Engineer: The target is the respiratory nitrate reductase delta chain from Actinomycetes, possibly just one domain of it, and the binder is a 63-residue miniprotein.
Target sequence: MTRPVIWQAAAHLLAYPDERFWRRLPLIRQAAEPHFTAFLALVADLGQGELAGHYVDTFDLQRRCCLYLTYYTDGDTRRRGESLAALKQRYRAAGWELMDDELPDFLPVMLEFAACDPSGAALLQEHRAGLELLLAALTERDSPYRHVIGTVCAALPPLSAADRATAARLAAGGPPAESVGGYR
Starting binder: HEEDPDSEFMRRAIKRFLEMAIERFMKNGADPEEIEEFIKFLELLIALPDDGEGVFTYLRPKP

Modelled complex:
């Protein structure tokens, strides 16, 4: 099992695809094989500028393609503030300190935690409904990033009936504002 | 580059990070071969020019 490699590789692949991303890509391909093969094949077709444009169009402009996982369950409500504080405390309780320039529910943060702490896979699974909503939104857009999220989900325990029901309920309710999915 | 103070600081920080992570995974029954593969991956990333500071972007060990 190569789960720390999978988590760390996914964290890098979900970062903005700048020159650093492209330098790492051959090492990620080598180290994480056969994982991410579908993503890497599509990325080769897109080129550097095309992938960067797609990243912004998707993760910055589509509310349903949110890399901040508590958004799916809590929206922009007071409850989300509590969830963010709890995540930060979870990292601290495990001996890790989150640097101040990102929110604790940013998926690359959660993946980096999972790569360096054995409780991280359980944390990802606790957010499984949000991951499934993100995967569905990326799939609807035919985004290459669906293969990154799909690989993360495949490395987690099977999707439970409860998580499926939660994802369906959140999809029907929509997040606050312009999205169809999520919480009031 | 051991003569570059910023590189040496980053290498020490990454080493402490890895030692903490490895110890926890081993205590929780992780397959040593998988941990070795992870270590090799991180070492390759650290060796790339300008990438040492970006390998662990978000988290660091508590003091």
């Amino acid at each position: 099992m190569t789960r720390p490699v999978i988590w760390q590789a996914a964290a890098h692949l979900l970062a903005y695809p700048d020159e650093r991303f492209w330098r790492r890509l051959p090492l990620i391909r080598q180290a994480a094989e056969p994982h991410f093969t579908a993503f890497l094949a599509l990325v080769a077709d897109l080129g550097q500028g095309e992938l960067a444009g797609h990243y912004v169009d998707t993760f910055d402009l589509q509310r349903r393609c949110c890399l901040y996982l508590t958004y799916y369950t809590d929206g922009d409500t007071r409850r989300r503030g509590e969830s963010l504080a709890a995540l930060k405390q979870r990292y601290r309780a495990a001996g890790w300190e989150l640097m101040d320039d990102e929110l604790p529910d940013f998926l690359p943060v959660m993946l980096e935690f999972a790569a360096c702490d054995p409780s991280g896979a359980a944390l990802l699974q606790e957010h499984r409904a949000g991951l499934e909503l993100l995967l569905a939104a990326l799939t609807e857009r035919d985004s290459p990033y669906r293969h990154v999220i799909g690989t993360v989900c495949a490395a987690l325990p099977p999707l439970s009936a409860a998580d499926r029901a939660t994802a369906a309920r959140l999809a029907a309710g929509g997040p606050p504002a312009e999205s169809v999915g999520g919480y009031r | 580059h051991e003569e570059d103070p910023d590189s040496e600081f980053m290498r020490r920080a990454i080493k402490r990070f890895l030692e903490m992570a490895i110890e926890r995974f081993m205590k929780n029954g992780a397959d040593p071969e998988e941990i070795e593969e992870f270590i090799k991956f991180l070492e390759l990333l650290i060796a790339l020019p300008d990438d040492g500071e970006g390998v662990f972007t978000y988290l660091r060990p508590k003091p």
Every effect on binding discussed here comes from a computed interface score, and the structures are modelled too; nothing has been measured. The first variant is L44H + L45K, on the binder's second helix. What happens?

Analyst: The pair is predicted to be strongly damaging, so the parent stays as it is. In the parent, binder Leu44 rests against target Leu27, and binder Leu45 touches target His12, Arg24 and Leu27. With His44 and Lys45, the model no longer places the binder with any confidence, so there are no new contacts to compare. A likely reason is that polar and charged side chains are a poor replacement for two greasy ones beside Leu27. The edits arrive together, so their shares of the damage can't be separated.

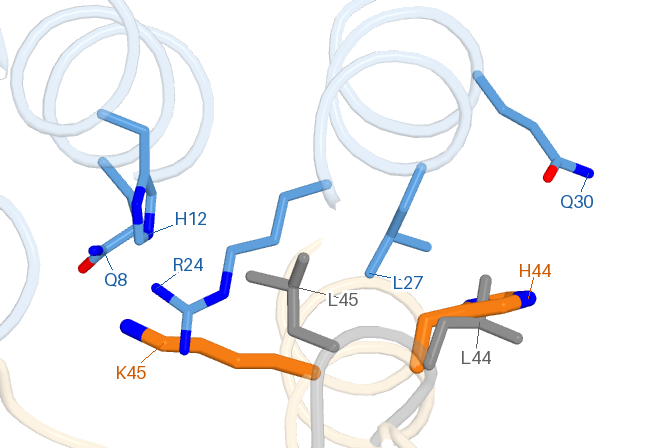
Close-up of L44H and L45K, with the old side chains in gray, the new ones in orange and target residues Gln8, His12, Arg24, Leu27 and Gln30 in blue. Only one of the repeated predictions is pictured each time, with dashes for its possible hydrogen bonds; the text goes by what most predictions agree on, which may be fewer bonds.

Engineer: Next is N28M + Y58H. Position 28 is on helix 1, and 58 is in the loop just before the binder's strand. Does the parent change?

Analyst: No. This variant is predicted to be tolerated, with binding about level with the parent, and it isn't carried forward. Met28 touches target Pro118, just as Asn28 does. His58 keeps the backbone hydrogen bonds that Tyr58 makes to target Met99 and Glu112, and it still sits against Glu102, Phe106 and Val109. It loses Tyr58's contact with Pro108 but gains a hydrogen bond to Asp101. Perhaps that polar gain makes up for the smaller aromatic surface.

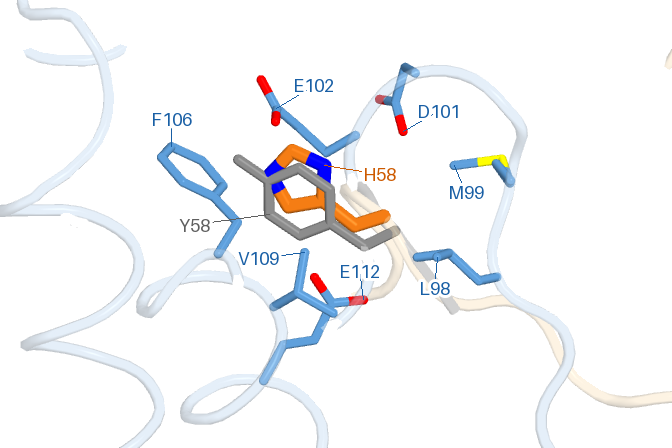
Close-up of Y58H, with target residues Leu98, Met99, Asp101, Glu102, Phe106, Val109 and Glu112.

Engineer: Now D51L, a single edit in the loop after helix 2. It swaps a negative charge for a greasy side chain.

Analyst: Binding is again predicted to hold steady: the edit is tolerated, and the parent is kept. Asp51 forms a salt bridge with target Arg23, while Leu51 has no lasting contact with the target. Close by, the backbone hydrogen bond from binder Gly54 moves from target Arg24 to His12, and the backbone of binder Glu53 picks up Arg24. The inference is that this one salt bridge adds little to the predicted binding.

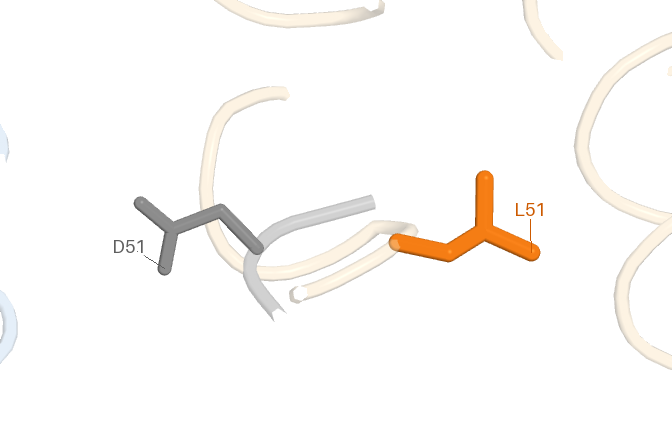
Close-up of D51L, with the old binder laid onto the new pose and no target residue near enough to be drawn.

Engineer: What about I35R, on helix 2?

Analyst: It is predicted to be damaging, and the parent stands. Ile35 only grazes target Pro4, and Arg35 settles against nothing on the target, so the direct loss is small. The larger changes are on helix 1, where binder Ala21 loses target Cys116, and binder Arg24 loses both its salt bridge with Asp117 and its contact with Pro118. The contacts don't show how an edit at 35 brings that about.

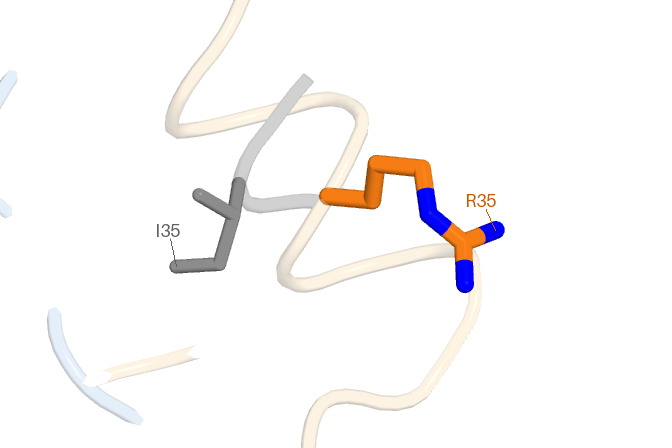
Close-up of I35R, with the old binder laid onto the new pose and no target residue near enough to be drawn.

Engineer: L48E + G54Q puts two edits into the loop after helix 2. Target arginines are close by, so does a glutamate help?

Analyst: This variant is predicted to be damaging as well, and it is set aside. Leu48 lies against target Arg24 and Leu27, whereas Glu48 holds no lasting contact and forms no salt bridge with those arginines. At 54, the backbone hydrogen bond to Arg24 survives the change to Gln. The lost greasy contact at 48 is the more visible change, but nothing here tests either edit alone.

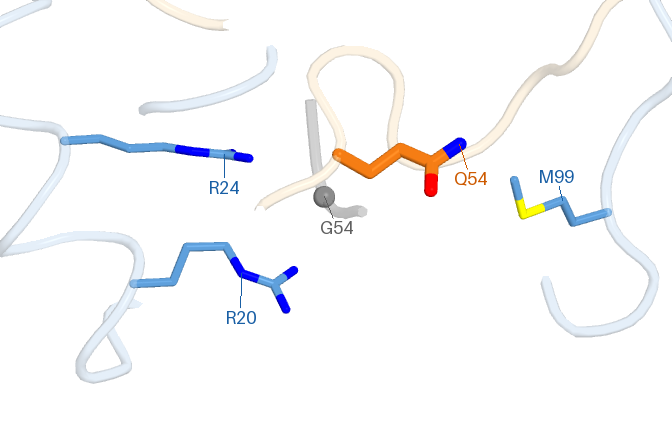
Close-up of G54Q, with target residues Arg20, Arg24 and Met99.

Engineer: Back to helix 1 with A21V + F25Y. One edit adds a little bulk, and the other adds a hydroxyl to an aromatic ring.

Analyst: Together they are predicted to be advantageous, so both enter the parent. Ala21 touches only target Cys116, while Val21 reaches Trp96 too. Tyr25 keeps Phe25's contacts with target Pro4, Ala115 and Pro118. It gives up those with Cys116 and Asp117, but its side chain now hydrogen-bonds to the backbone of Ala114 and Ala115. A plausible reading is that a polar group on the ring can satisfy exposed backbone while the ring still covers greasy surface. The credit belongs to the pair.

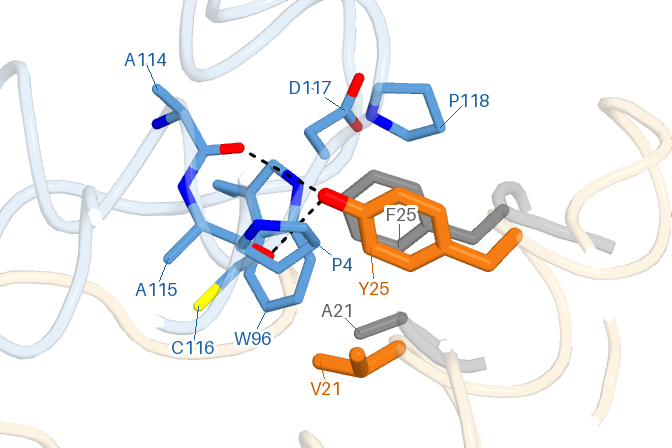
Close-up of A21V and F25Y, with target residues Pro4, Trp96, Ala114, Ala115, Cys116, Asp117 and Pro118.

Engineer: With Val21 and Tyr25 in place, the next variant is E34N + L44Y, both on helix 2.

Analyst: That one is predicted to be damaging, and the parent is unchanged. The contacts alone would suggest otherwise. Leu44 touches only target Leu27, while Tyr44 spreads over Gln8, His12, Leu27, Ile28 and Ala31 and hydrogen-bonds to His12. Glu34 rests on target Thr2, and Asn34 has only glancing contact with Met1, Thr2 and Arg3. Binder Glu53 even gains a salt bridge with target Arg20. The contacts don't explain the loss, which is a useful warning that more contacts need not mean better predicted binding.

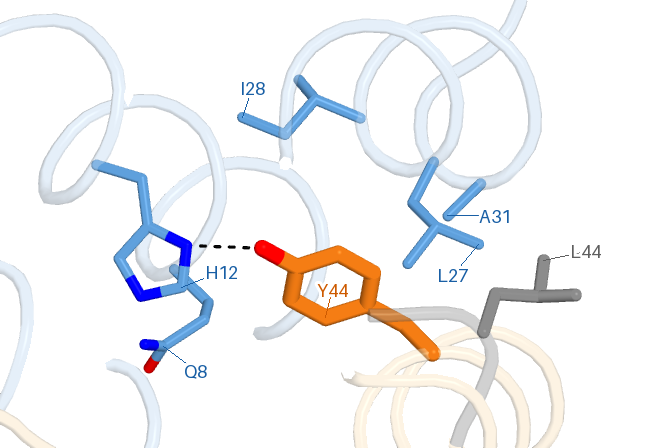
Close-up of L44Y, with the old binder laid onto the new pose and target residues Gln8, His12, Leu27, Ile28 and Ala31.

Engineer: V21E changes one of the residues just adopted, and it does so alone.

Analyst: The prediction is strongly damaging, so Val21 stays. Val21 sits against target Trp96 and Cys116. With Glu21 the model finds no placement it trusts, so no new contacts can be read. The probable cause is a negative charge placed where the target offers mostly nonpolar surface. As a single edit, it shows how sensitive this position is.

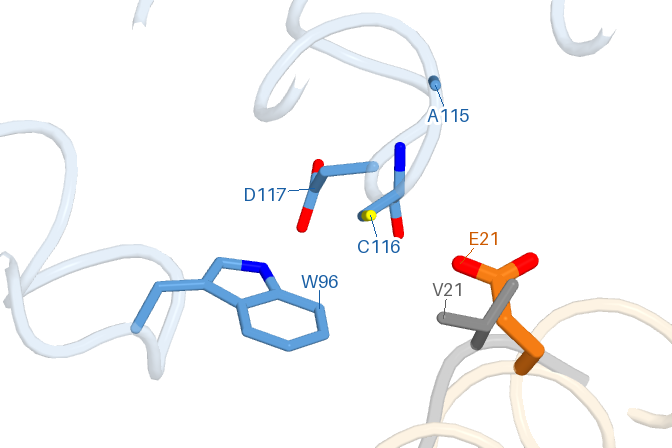
Close-up of V21E, with the variant laid onto the earlier design's pose and target residues Trp96, Ala115, Cys116 and Asp117.

Engineer: F38I + R60K pairs a helix 2 edit with one on the strand. Both look fairly conservative.

Analyst: Even so, the variant is predicted to be damaging, and the parent is kept. Phe38 covers target Pro4, Val5, Gln8 and Ala115, while Ile38 only brushes Pro4. At 60, Lys keeps the backbone pairing with target Glu97 and the contact with Met99, and it also touches Glu97 more closely. That makes the smaller side chain at 38 the likelier problem, though this variant alone can't prove it.

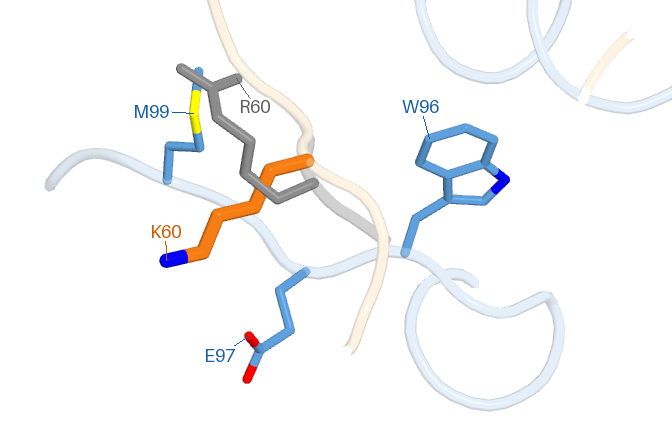
Close-up of R60K, with target residues Trp96, Glu97 and Met99.

Engineer: F41V + F56L trims two aromatics, one on helix 2 and one in the loop before the strand.

Analyst: The pair is predicted to be strongly damaging, and neither edit is adopted. In the parent, Phe41 meets target Val5, Gln8, Ile28 and Ala31, while Phe56 has only a slight contact with Glu112. The variant has no reliable modelled placement. Since Phe41 has far more to lose, a shortfall of greasy surface there is a reasonable guess, but the two edits aren't separated.

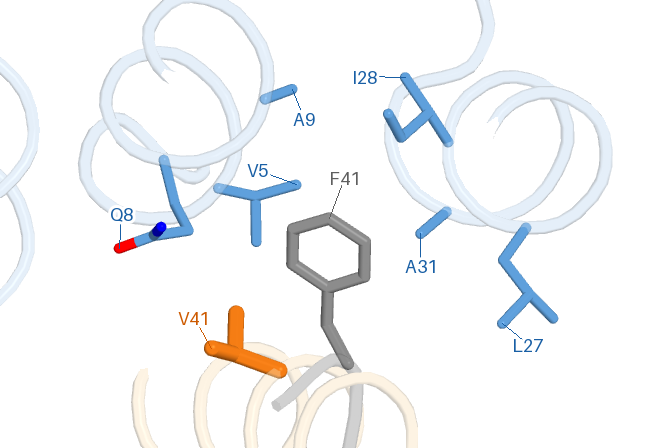
Close-up of F41V, with the variant laid onto the earlier design's pose and target residues Val5, Gln8, Ala9, Leu27, Ile28 and Ala31.

Engineer: R24Y + E53F removes a charge from helix 1 and another from the loop after helix 2. Does the added aromatic surface pay for them?

Analyst: Not according to the model, which predicts strong damage, so the parent remains. Arg24 forms a salt bridge with target Asp117, and its side chain hydrogen-bonds to the backbone of Ala94. Tyr24 has neither and touches Pro118 instead. At 53, a faint contact with target Arg20 becomes a faint one with Arg24. The loss of a positive charge facing Asp117 probably matters most, although the edits are tested only together.

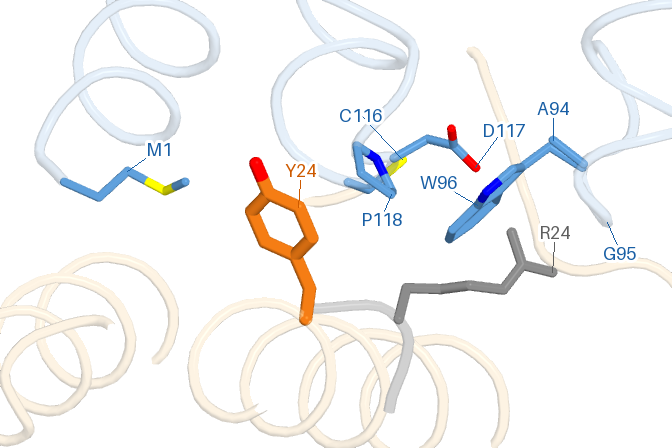
Close-up of R24Y, with target residues Met1, Ala94, Gly95, Trp96, Cys116, Asp117 and Pro118.

Engineer: M20H, a single edit on helix 1, trades a greasy side chain for a polar aromatic one.

Analyst: It is predicted to be advantageous, and His20 joins the parent. Like Met20, it lies against target Gly95 and Trp96, but its side chain also hydrogen-bonds to the backbone of Ala94 and Gly95. The likely benefit is that polar gain at no cost to the existing contacts. Nearby, Tyr25 loses its hydrogen bond to Ala114 and its contact with Pro4, while touching Asp117 again.

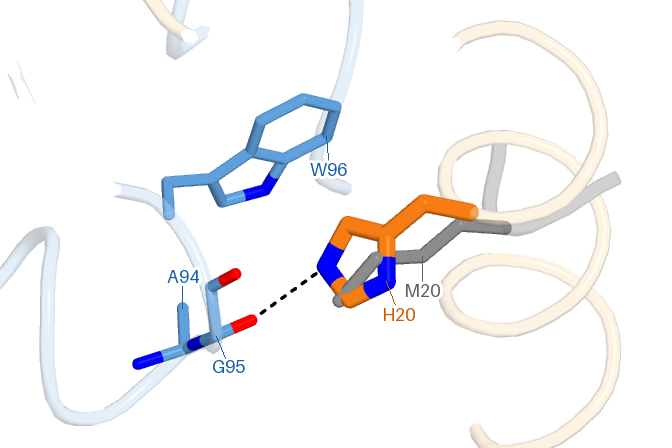
Close-up of M20H, with target residues Ala94, Gly95 and Trp96.

Engineer: A13I is also on helix 1. Does extra bulk there do anything?

Analyst: Very little: it is predicted to be tolerated, and the parent doesn't change. Neither Ala13 nor Ile13 has a lasting contact with the target. A few contacts appear elsewhere, such as binder Tyr25 with target Pro4 and binder Leu48 with target Leu27, without lifting the prediction. The position is probably too far from the target to matter much.

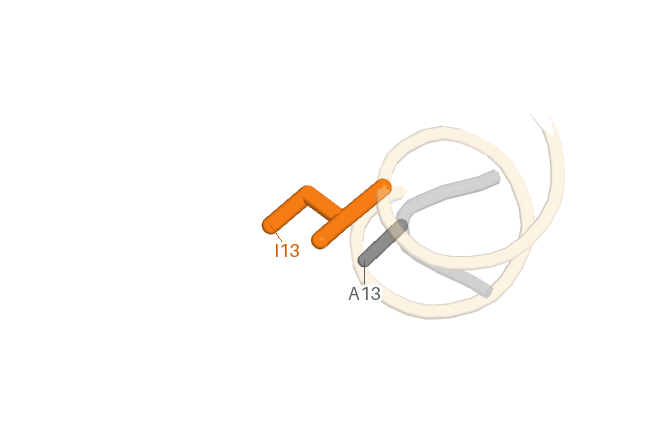
Close-up of A13I, with no target residue near enough to be drawn.

Engineer: L48H + L59I returns to the loop after helix 2 and adds a subtle change on the strand.

Analyst: The two together are predicted to be advantageous, and both are carried forward. Leu48 touches target Arg24, while His48 lies against both Arg23 and Arg24. Ile59 keeps the backbone hydrogen bond to target Glu112 and the contacts with Trp96, Glu112 and Phe113, but drops Tyr91 and Leu98. Binder Asp50 and Asp51 also move onto target Arg23 and Arg20. An aromatic ring can sit well against arginine, which may favor His48, but the gain can't be assigned to one edit.

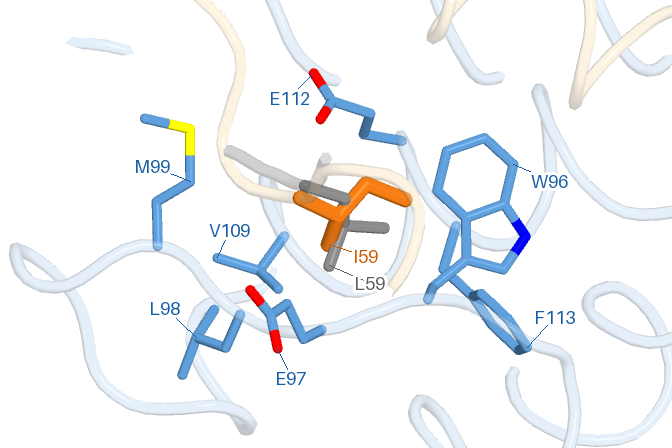
Close-up of L59I, with target residues Trp96, Glu97, Leu98, Met99, Val109, Glu112 and Phe113.

Engineer: E37G + R60K brings Lys60 back, this time with a glycine on helix 2.

Analyst: Here the variant is predicted to be tolerated, and the parent stays. Position 37 has no lasting target contact with either residue. Lys60 keeps everything Arg60 has: the backbone pairing with target Glu97, the salt bridge with it and the contact with Met99. Keeping the positive charge probably explains why so little changes.

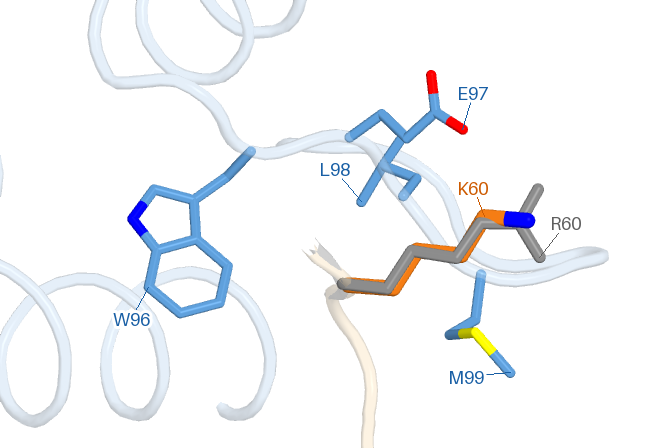
Close-up of R60K, with target residues Trp96, Glu97, Leu98 and Met99.

Engineer: Which design comes out best overall?

Analyst: The parent carrying M20H, A21V, F25Y, L48H and L59I. Its predicted binding is far better than the starting design's.
Best design: HEEDPDSEFMRRAIKRFLEHVIERYMKNGADPEEIEEFIKFLELLIAHPDDGEGVFTYIRPKP

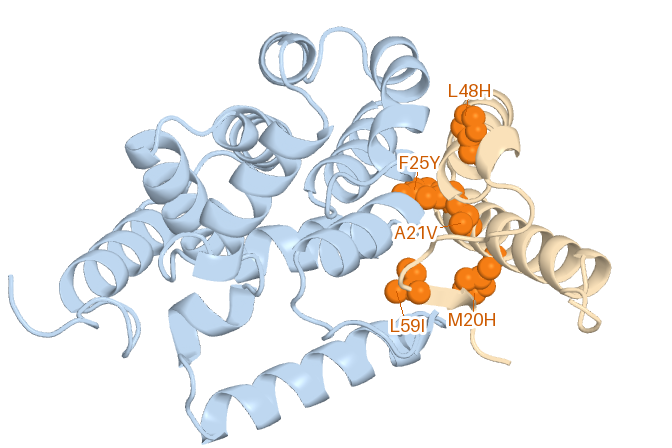
The whole final complex, with the target in pale blue, the binder in pale orange and the side chains that differ from the start as orange spheres.

Engineer: What does this target want from a binder, then?

Analyst: On helix 1, the predictions favor a snug nonpolar side chain at 21, against target Trp96 and Cys116, and they clearly disfavor a negative charge there. Position 20 suits a side chain that covers Gly95 and Trp96 while hydrogen-bonding to the backbone beside them. Tyrosine at 25 does a similar job near Ala115, though its benefit is tested only alongside Val21. Arginine at 24 seems worth keeping opposite Asp117, with the caution that its replacement came with a second edit.

On helix 2, the predictions favor large greasy side chains at 38 and 41, over Pro4, Val5, Gln8 and Ala31, and leucines at 44 and 45 near Leu27. Shrinking or polar edits there all came in losing pairs, so the evidence is consistent but shared. A positive charge at 35 is best avoided.

In the loop after helix 2, histidine at 48 looks better suited to the target's arginines than glutamate, again on paired evidence, while the acid at 51 appears dispensable. Along the strand and the loop before it, backbone hydrogen bonds to Glu97, Met99 and Glu112 recur throughout. Side chains there have some freedom: histidine is tolerated at 58 and lysine at 60, where a positive charge still faces Glu97.